The target is a C-type lysozyme inhibitor domain-containing protein.

Target sequence: MNRYKYAAALLGLAMLAGCAGKDYAESQQWNRWVCDSQAEVFWRYADPAHEKVDVRMGGSDVVHRLSLEPSGSGELYSDGTLSFHAKGEEGLVYRTANDDLLGRGCKAP

Starting nanobody, numbered sequentially along the chain: QVQLVESGGGLVQAGGSLRLSCAASGNFSRLFVLGWYRQTPGSQRELVATISTNNGNFAGNTNYVDSVKGRFTISGDNAKNTVYLQMSSLKPEDTAVYYCNLVQIIPGDFEEYTYWGQGTQVTVSS

Predicted structure:
Amino acid sequence: MNRYKYAAALLGLAMLAGCAGKDYAESQQWNRWVCDSQAEVFWRYADPAHEKVDVRMGGSDVVHRLSLEPSGSGELYSDGTLSFHAKGEEGLVYRTANDDLLGRGCKAP
Amino acid sequence: QVQLVESGGGLVQAGGSLRLSCAASGNFSRLFVLGWYRQTPGSQRELVATISTNNGNFAGNTNYVDSVKGRFTISGDNAKNTVYLQMSSLKPEDTAVYYCNLVQIIPGDFEEYTYWGQGTQVTVSS
Repeated sequence: MNRYKYAAALLGLAMLAGCAGKDYAESQQWNRWVCDSQAEVFWRYADPAHEKVDVRMGGSDVVHRLSLEPSGSGELYSDGTLSFHAKGEEGLVYRTANDDLLGRGCKAP
Repeated sequence: QVQLVESGGGLVQAGGSLRLSCAASGNFSRLFVLGWYRQTPGSQRELVATISTNNGNFAGNTNYVDSVKGRFTISGDNAKNTVYLQMSSLKPEDTAVYYCNLVQIIPGDFEEYTYWGQGTQVTVSS
């Protein structure tokens, strides 16, 4: 009788442990970069392979999940409209579709 | 090749105003930053103001060094490929050679190309 209660508890813990493997990005701290224009860019890796990033601009609550794309150097992340390009400790943020430069020379303060 | 030609400098009394112009010519991308820098003898060039692209036009974000905020305004005229620096409430410490600067950004390659004008002298007398 009592052994059934312990087995049920262990199964419950296993189910909770399985749910703990959610979105990788939620476990990551935001990197705050400041650009030459004083614009702020917040970003974090969204997966362990660094194939995706979350990006938001300062003053906005909208988070964009961008995917790694081919680039000549550094890492270019884009969703087809917003692009975040990092090389070493410096970044560039723009919207390609309308030639909108959101941040240049972005780096940790 | 990009060429930048500044004009509008001169001698002005403290409290006065000037408008600098920078005419850009040549073939450059639609993603760029235009700006004004200034330099006194024996010093490095100092940023004054920048304006970035929005929709391929001189209508993006502006930035100013603290010492000129509220006195200087950067703006652009796309039809003339010209950026302006409207300077008001001028002080003797604003005396410098003012340089126009264009940074062309190459998306996809993380590359930039920088161009400078020849400069225009601004002299503010007390």

Every structure here was modelled, so each effect on binding should be read as a prediction rather than a measurement.

## Variant 1: positions 56 and 105

Binding-wise, the variant with Gly56 to Tyr and Ile105 to Leu was predicted to be impaired, and the starting design remained the running best. In CDR2, Gly56 had grazed the target's Asn98 and Asp99, whereas Tyr found no stable partner. In CDR3, Leu105 kept contact with target Leu101 and Arg104 but lost Leu92. The binder's Thr53 also lost its hydrogen bonds to the target backbone, suggesting that CDR2 had shifted, though either change could have been responsible.

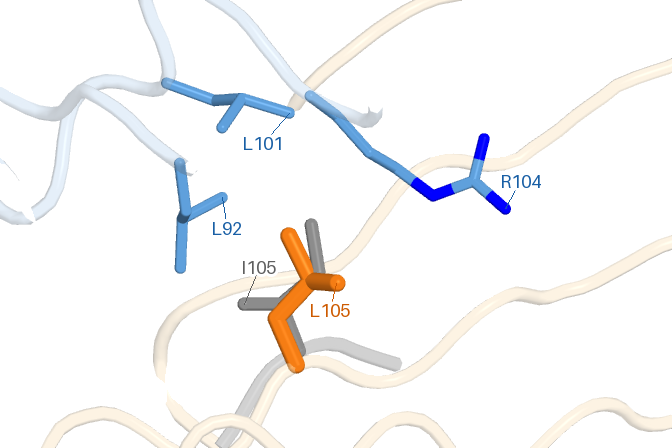
Ile105 to Leu beside target Leu92, Leu101 and Arg104, with the old side chain gray, the new one orange and target residues blue. Only one of the repeated predictions is pictured each time, with dashes for its possible hydrogen bonds; the text counts only contacts that most of the models share.

## Variant 2: positions 105 and 110

Ile105 to Val with Phe110 to Trp improved predicted affinity, and this variant became the running best. Both positions lie in CDR3. Trp110 kept the contacts Phe had made with the target's His85, Ala86, Lys87, Glu90 and Gly91, and also reached Leu92. The smaller Val105 packed only against Leu92, giving up Leu101 and Arg104. The larger ring may have covered this patch more fully, but the two changes were not tested separately.

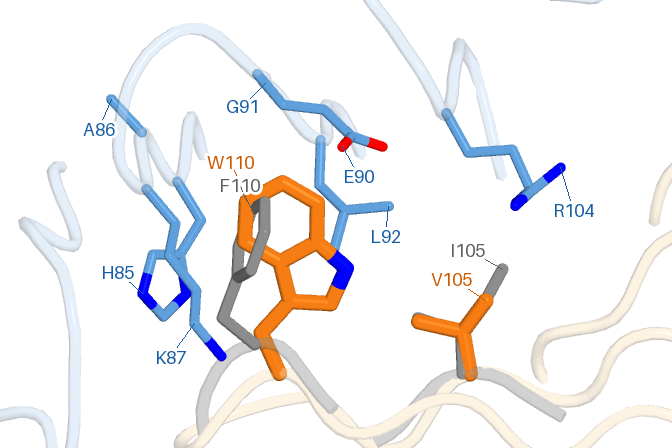
Phe110 to Trp and Ile105 to Val, with target His85, Ala86, Lys87, Glu90, Gly91, Leu92 and Arg104.

## Variant 3: positions 53 and 54

The bottom line on Thr53 to Ser with Asn54 to Ser was improved predicted binding, and both CDR2 changes were carried forward. Like Thr, Ser53 hydrogen-bonded to the backbone of target Asp99 and paired backbone to backbone with Leu101. Ser54 formed a hydrogen bond to target Asp100, which Asn had only brushed. Small hydroxyl side chains probably fitted well against this strand, although neither change could be credited alone.

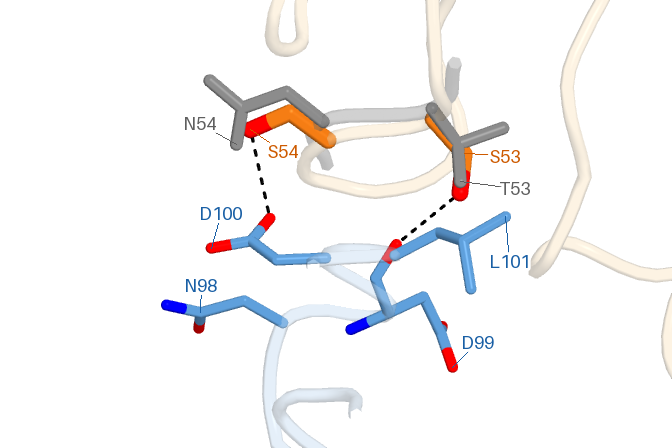
Thr53 to Ser and Asn54 to Ser, with target Asn98, Asp99, Asp100 and Leu101.

## Variant 4: positions 30 and 108

What Arg30 to Trp with Gly108 to Thr did to predicted binding was reduce it sharply, so both were dropped. In CDR1, Arg30 had packed against the target's Asp99 and formed a salt bridge with it, while Trp hardly reached it. In CDR3, Thr108 gained a backbone hydrogen bond with target Gly72, but the binder's Asp109 and Trp110 lost bonds to Gly72 and Lys87, respectively. These exchanges did not clearly explain so large a decline.

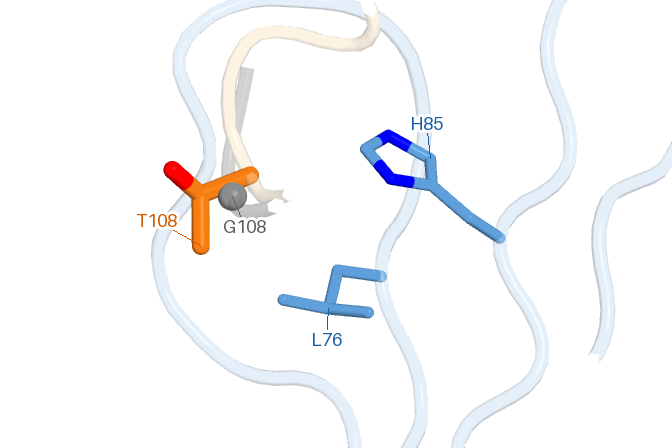
Gly108 to Thr, with target Leu76 and His85.

## Variant 5: position 53

Applied to the running best, Ser53 to Leu was predicted to disfavor binding and was not kept. Leu packed against the target's Asp99, but both of Ser's hydrogen bonds disappeared, as did the bond from the binder's Ser52 to the backbone of target Leu101. Leu has no hydroxyl, and its bulk probably held CDR2 too far from the strand for the backbones to pair.

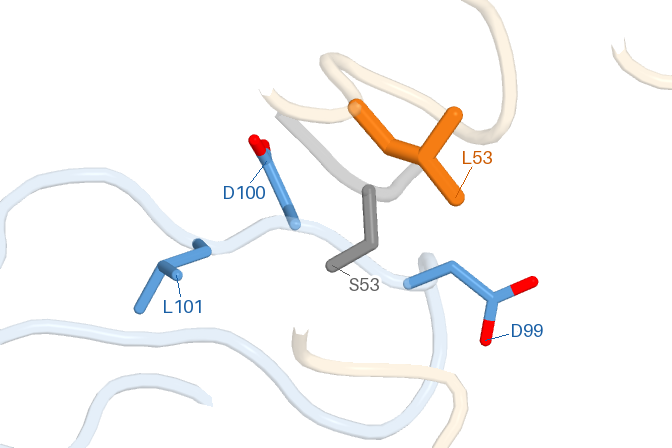
Ser53 to Leu, with target Asp99, Asp100 and Leu101.

## Variant 6: positions 32 and 110

The binder bearing Phe32 to Ala and Trp110 to Phe was predicted to engage the target less tightly than the running best, which stayed in place. Position 32 in CDR1 made only glancing contact with target Leu101 either way. Phe110 covered the same residues as Trp, including Leu92, but lost the backbone hydrogen bond to target Lys87. This was consistent with a preference for Trp, although removing the ring at 32 might instead have loosened the binder's own loop.

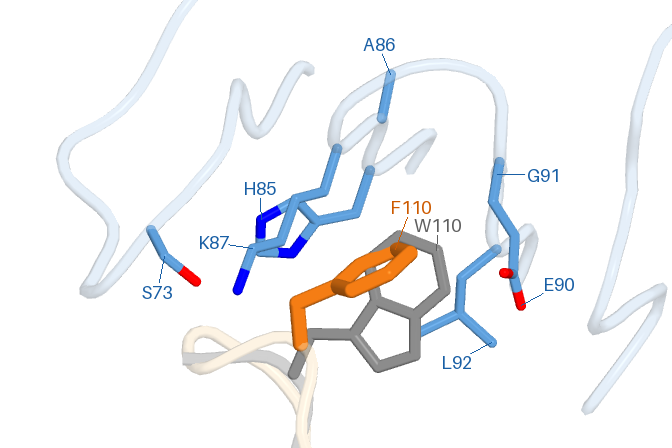
Trp110 to Phe, with target Ser73, His85, Ala86, Lys87, Glu90, Gly91 and Leu92.

## Variant 7: position 108

Binding-wise, the Gly108 to Lys variant was essentially unchanged in the prediction, so Gly stayed. Gly had only skimmed the target, whereas Lys made a salt bridge with target Glu69 and a backbone hydrogen bond to Ser71. Meanwhile, the binder's Ser52 lost its bond to target Leu101. That loss may have offset the gains, or the salt bridge may have been worth little, since pairing charges costs them favorable contact with water.

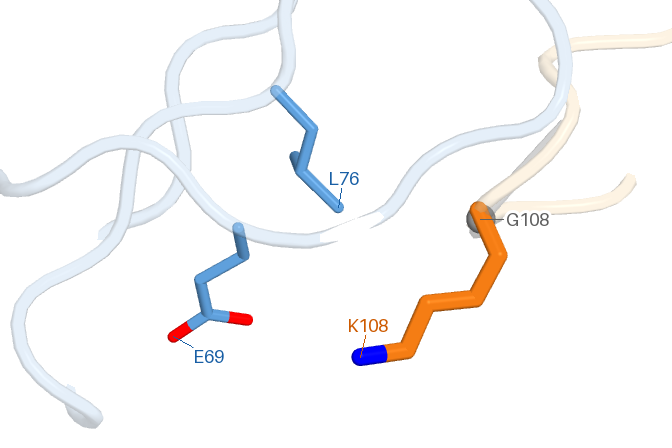
Gly108 to Lys, with target Glu69 and Leu76.

## Variant 8: positions 33 and 54

Val33 to Pro with Ser54 to Arg greatly weakened predicted affinity, and the pair was discarded. Val33 in CDR1 had rested against the target's Leu101, and Ser54 had bonded to Asp100. The variant could not be placed reliably on the target, leaving no new contacts to interpret. Pro might have distorted the binder's backbone, or Arg might have crowded CDR2.

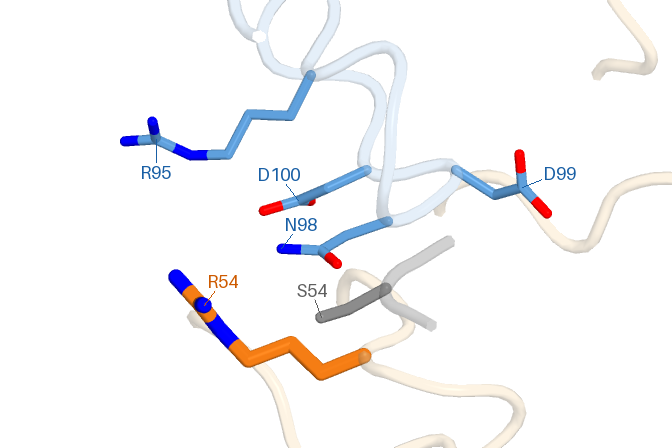
Ser54 to Arg, with target Arg95, Asn98, Asp99 and Asp100.

## Variant 9: positions 31 and 109

The bottom line on Leu31 to Val with Asp109 to Phe was poorer predicted binding, and neither was retained. In CDR1, the shorter Val31 still met target Asp99 and Leu101 but no longer reached Tyr94. In CDR3, Asp109 had hydrogen-bonded with target Gly72 and Ser73, while Phe merely brushed His85. The neighboring Trp110 also lost its packing against target Leu92. Either loop could have accounted for the decline.

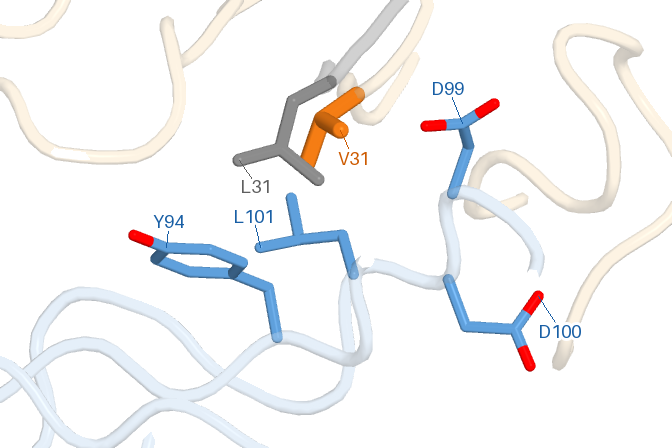
Leu31 to Val, with target Tyr94, Asp99, Asp100 and Leu101.

## Variant 10: positions 31 and 108

Relative to the running best, Leu31 to Lys with Gly108 to Ser reduced predicted binding severely, and both were set aside. Lys31 kept contact with target Tyr94 and gained a salt bridge with Asp99, but lost Leu101. Ser108 made little contact, and the binder's Asp109 lost its bonds to target Gly72 and Ser73. A charge may have been a poor substitute for Leu's nonpolar packing, though the disturbance in CDR3 could also have mattered.

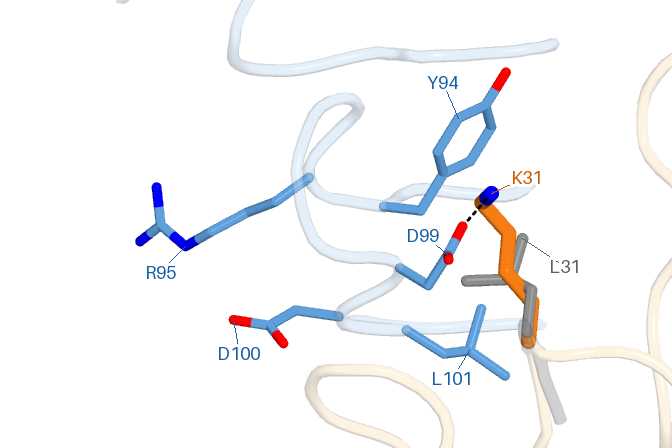
Leu31 to Lys, with target Tyr94, Arg95, Asp99, Asp100 and Leu101.

## Variant 11: positions 31 and 53

Applied to the running best, Leu31 to His with Ser53 to Met strongly disfavored binding in the model and was not adopted. No dependable bound arrangement emerged. Both original residues had contacted the target's Asp99 and Leu101, so a polar ring at 31 and a long side chain without a hydroxyl at 53 may have disrupted the same patch together.

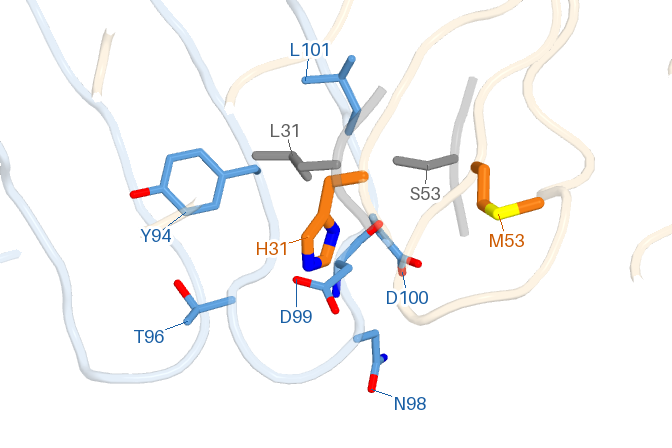
Leu31 to His and Ser53 to Met, laid onto the earlier design's pose, with target Tyr94, Thr96, Asn98, Asp99, Asp100 and Leu101.

## Variant 12: position 33

The binder bearing Val33 to Glu was predicted to engage the target more tightly than the running best, and replaced it. Glu kept Val's packing against target Leu101 and extended to Arg104, adding both packing and a salt bridge. Its length and negative charge apparently suited a nonpolar surface with a positive residue just beyond. The binder's framework Leu47 and CDR2 Thr50 also settled against target Ser37, although some contacts elsewhere were lost.

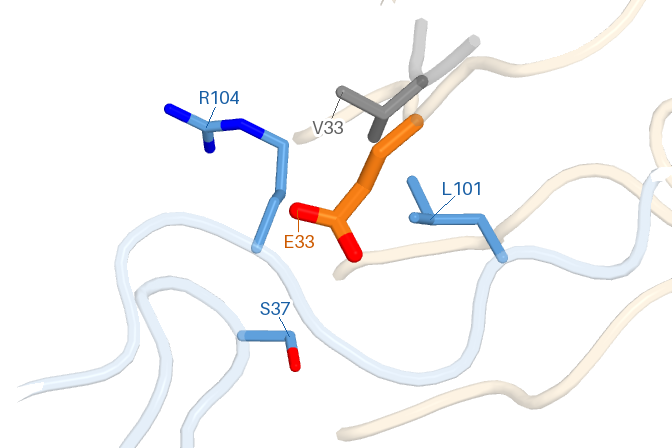
Val33 to Glu, with target Ser37, Leu101 and Arg104.

## Variant 13: position 30

Binding-wise, the Arg30 to Phe variant was predicted to be about the same, and Arg was retained. Phe gave up the salt bridge and packing with target Asp99, making only faint contact. The binder's Glu112 in CDR3 also lost its salt bridge with target Arg104. Both pairings thus seemed dispensable here, so losing the Arg30 bridge was unlikely to explain variant 4 by itself.

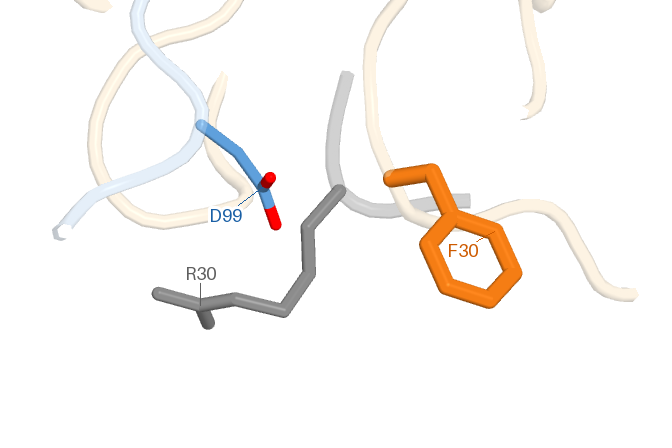
Arg30 to Phe, with target Asp99.

## Variant 14: positions 30 and 32

Arg30 to Tyr with Phe32 to Tyr left predicted affinity roughly as it was, and the running best stood. Tyr30 scarcely met target Asp99, and the salt bridges made by the binder's Arg30 and Glu112 again disappeared. Tyr32, like Phe, only grazed target Leu101. Both CDR1 positions appeared peripheral enough to tolerate these rings.

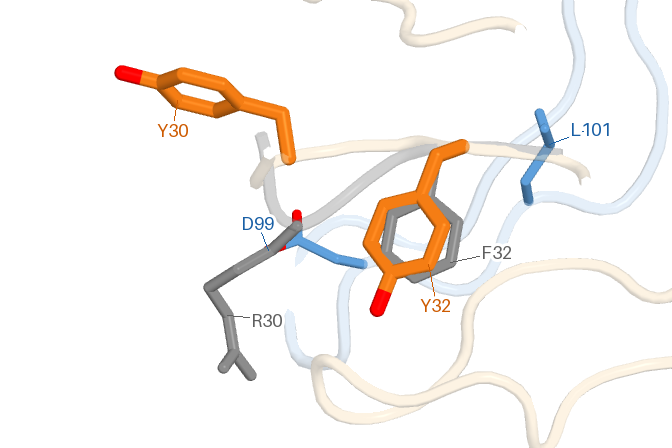
Arg30 to Tyr and Phe32 to Tyr, with target Asp99 and Leu101.

## Variant 15: positions 31 and 53

The bottom line on Leu31 to Ala with Ser53 to Pro was much poorer predicted binding, and neither was kept. Ala31 lost target Tyr94 and only skimmed Asp99 and Leu101. Pro53, which has neither a hydroxyl nor a backbone NH, packed against target Asp100 but lost both of Ser's hydrogen bonds. The binder's Glu33 also lost its packing on target Arg104. New hydrogen bonds to target Asn98 and Ser37 evidently did not compensate.

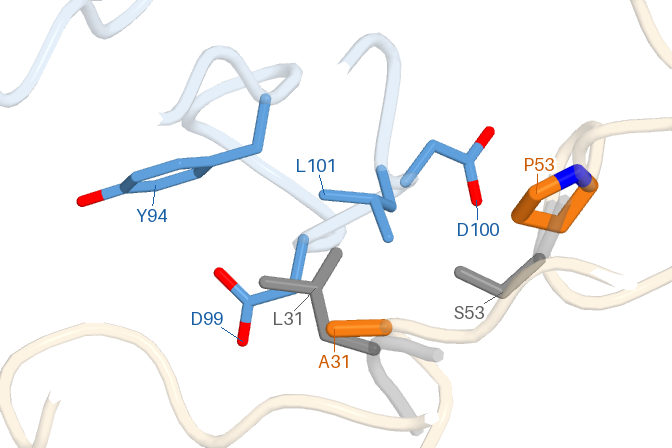
Leu31 to Ala and Ser53 to Pro, with target Tyr94, Asp99, Asp100 and Leu101.

## Variant 16: positions 54 and 107

What Ser54 to Gly with Pro107 to Ile did to predicted binding was essentially nothing, so the running best remained. In CDR3, Ile107 packed against target Tyr94 as Pro had. Gly54 lost the hydrogen bond to target Asp100, but the binder's Asn55 and Gly56 gained backbone bonds to Asp100 and Asn98, respectively. The loop may have compensated, making Ser54's own bond dispensable.

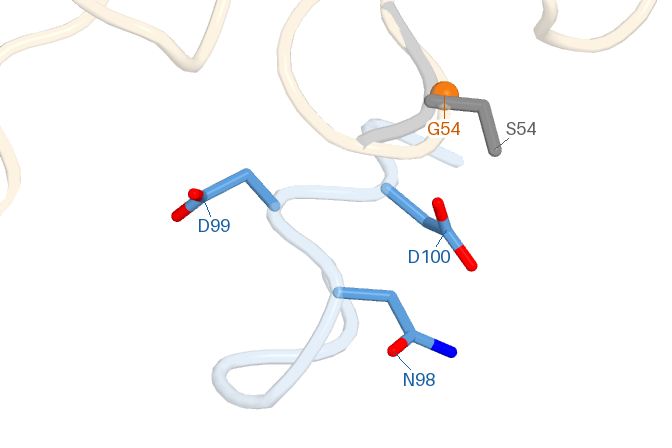
Ser54 to Gly, with target Asn98, Asp99 and Asp100.

## The final design

The best design overall was variant 12, carrying Val33 to Glu, Thr53 to Ser, Asn54 to Ser, Ile105 to Val and Phe110 to Trp. It was predicted to bind far better than the starting design, with a confidently modelled interface.

Final sequence: QVQLVESGGGLVQAGGSLRLSCAASGNFSRLFELGWYRQTPGSQRELVATISSSNGNFAGNTNYVDSVKGRFTISGDNAKNTVYLQMSSLKPEDTAVYYCNLVQVIPGDWEEYTYWGQGTQVTVSS

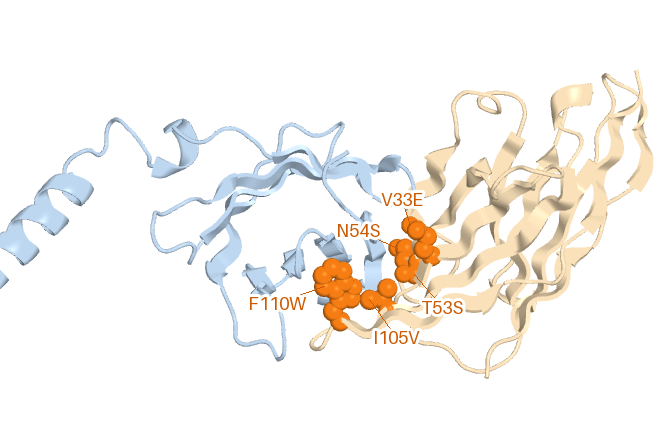
The whole final complex, with the target pale blue, the binder pale orange and the side chains that differ from the start as orange spheres.

## What the predictions favored

Along the target's Asp99 to Leu101 strand, the predictions favored a small hydroxyl side chain at binder position 53, preserving backbone pairing, and a small residue at 54. They also favored Leu31 against target Tyr94 and Leu101. Every replacement of Leu31 fared worse, though each came with a second change.

Near target Leu101 and Arg104, they favored Glu at binder position 33, the only improvement traced to a single change. In CDR3, they favored Trp110 across the target's His85 to Leu92 patch, together with Val105 against Leu92 and a nonpolar residue at 107 against Tyr94. Binder position 30 tolerated Phe or Tyr, and 108 tolerated Lys.

The predictions argued against bulky nonpolar residues or Pro at 53, and against shortening Leu31 or making it polar. More tentatively, they disfavored Pro33, Arg54, Tyr56, Phe109, and Thr or Ser at 108, all tested only in pairs. An added salt bridge was no guarantee of better predicted binding, and it helped only where the side chain also kept its existing packing.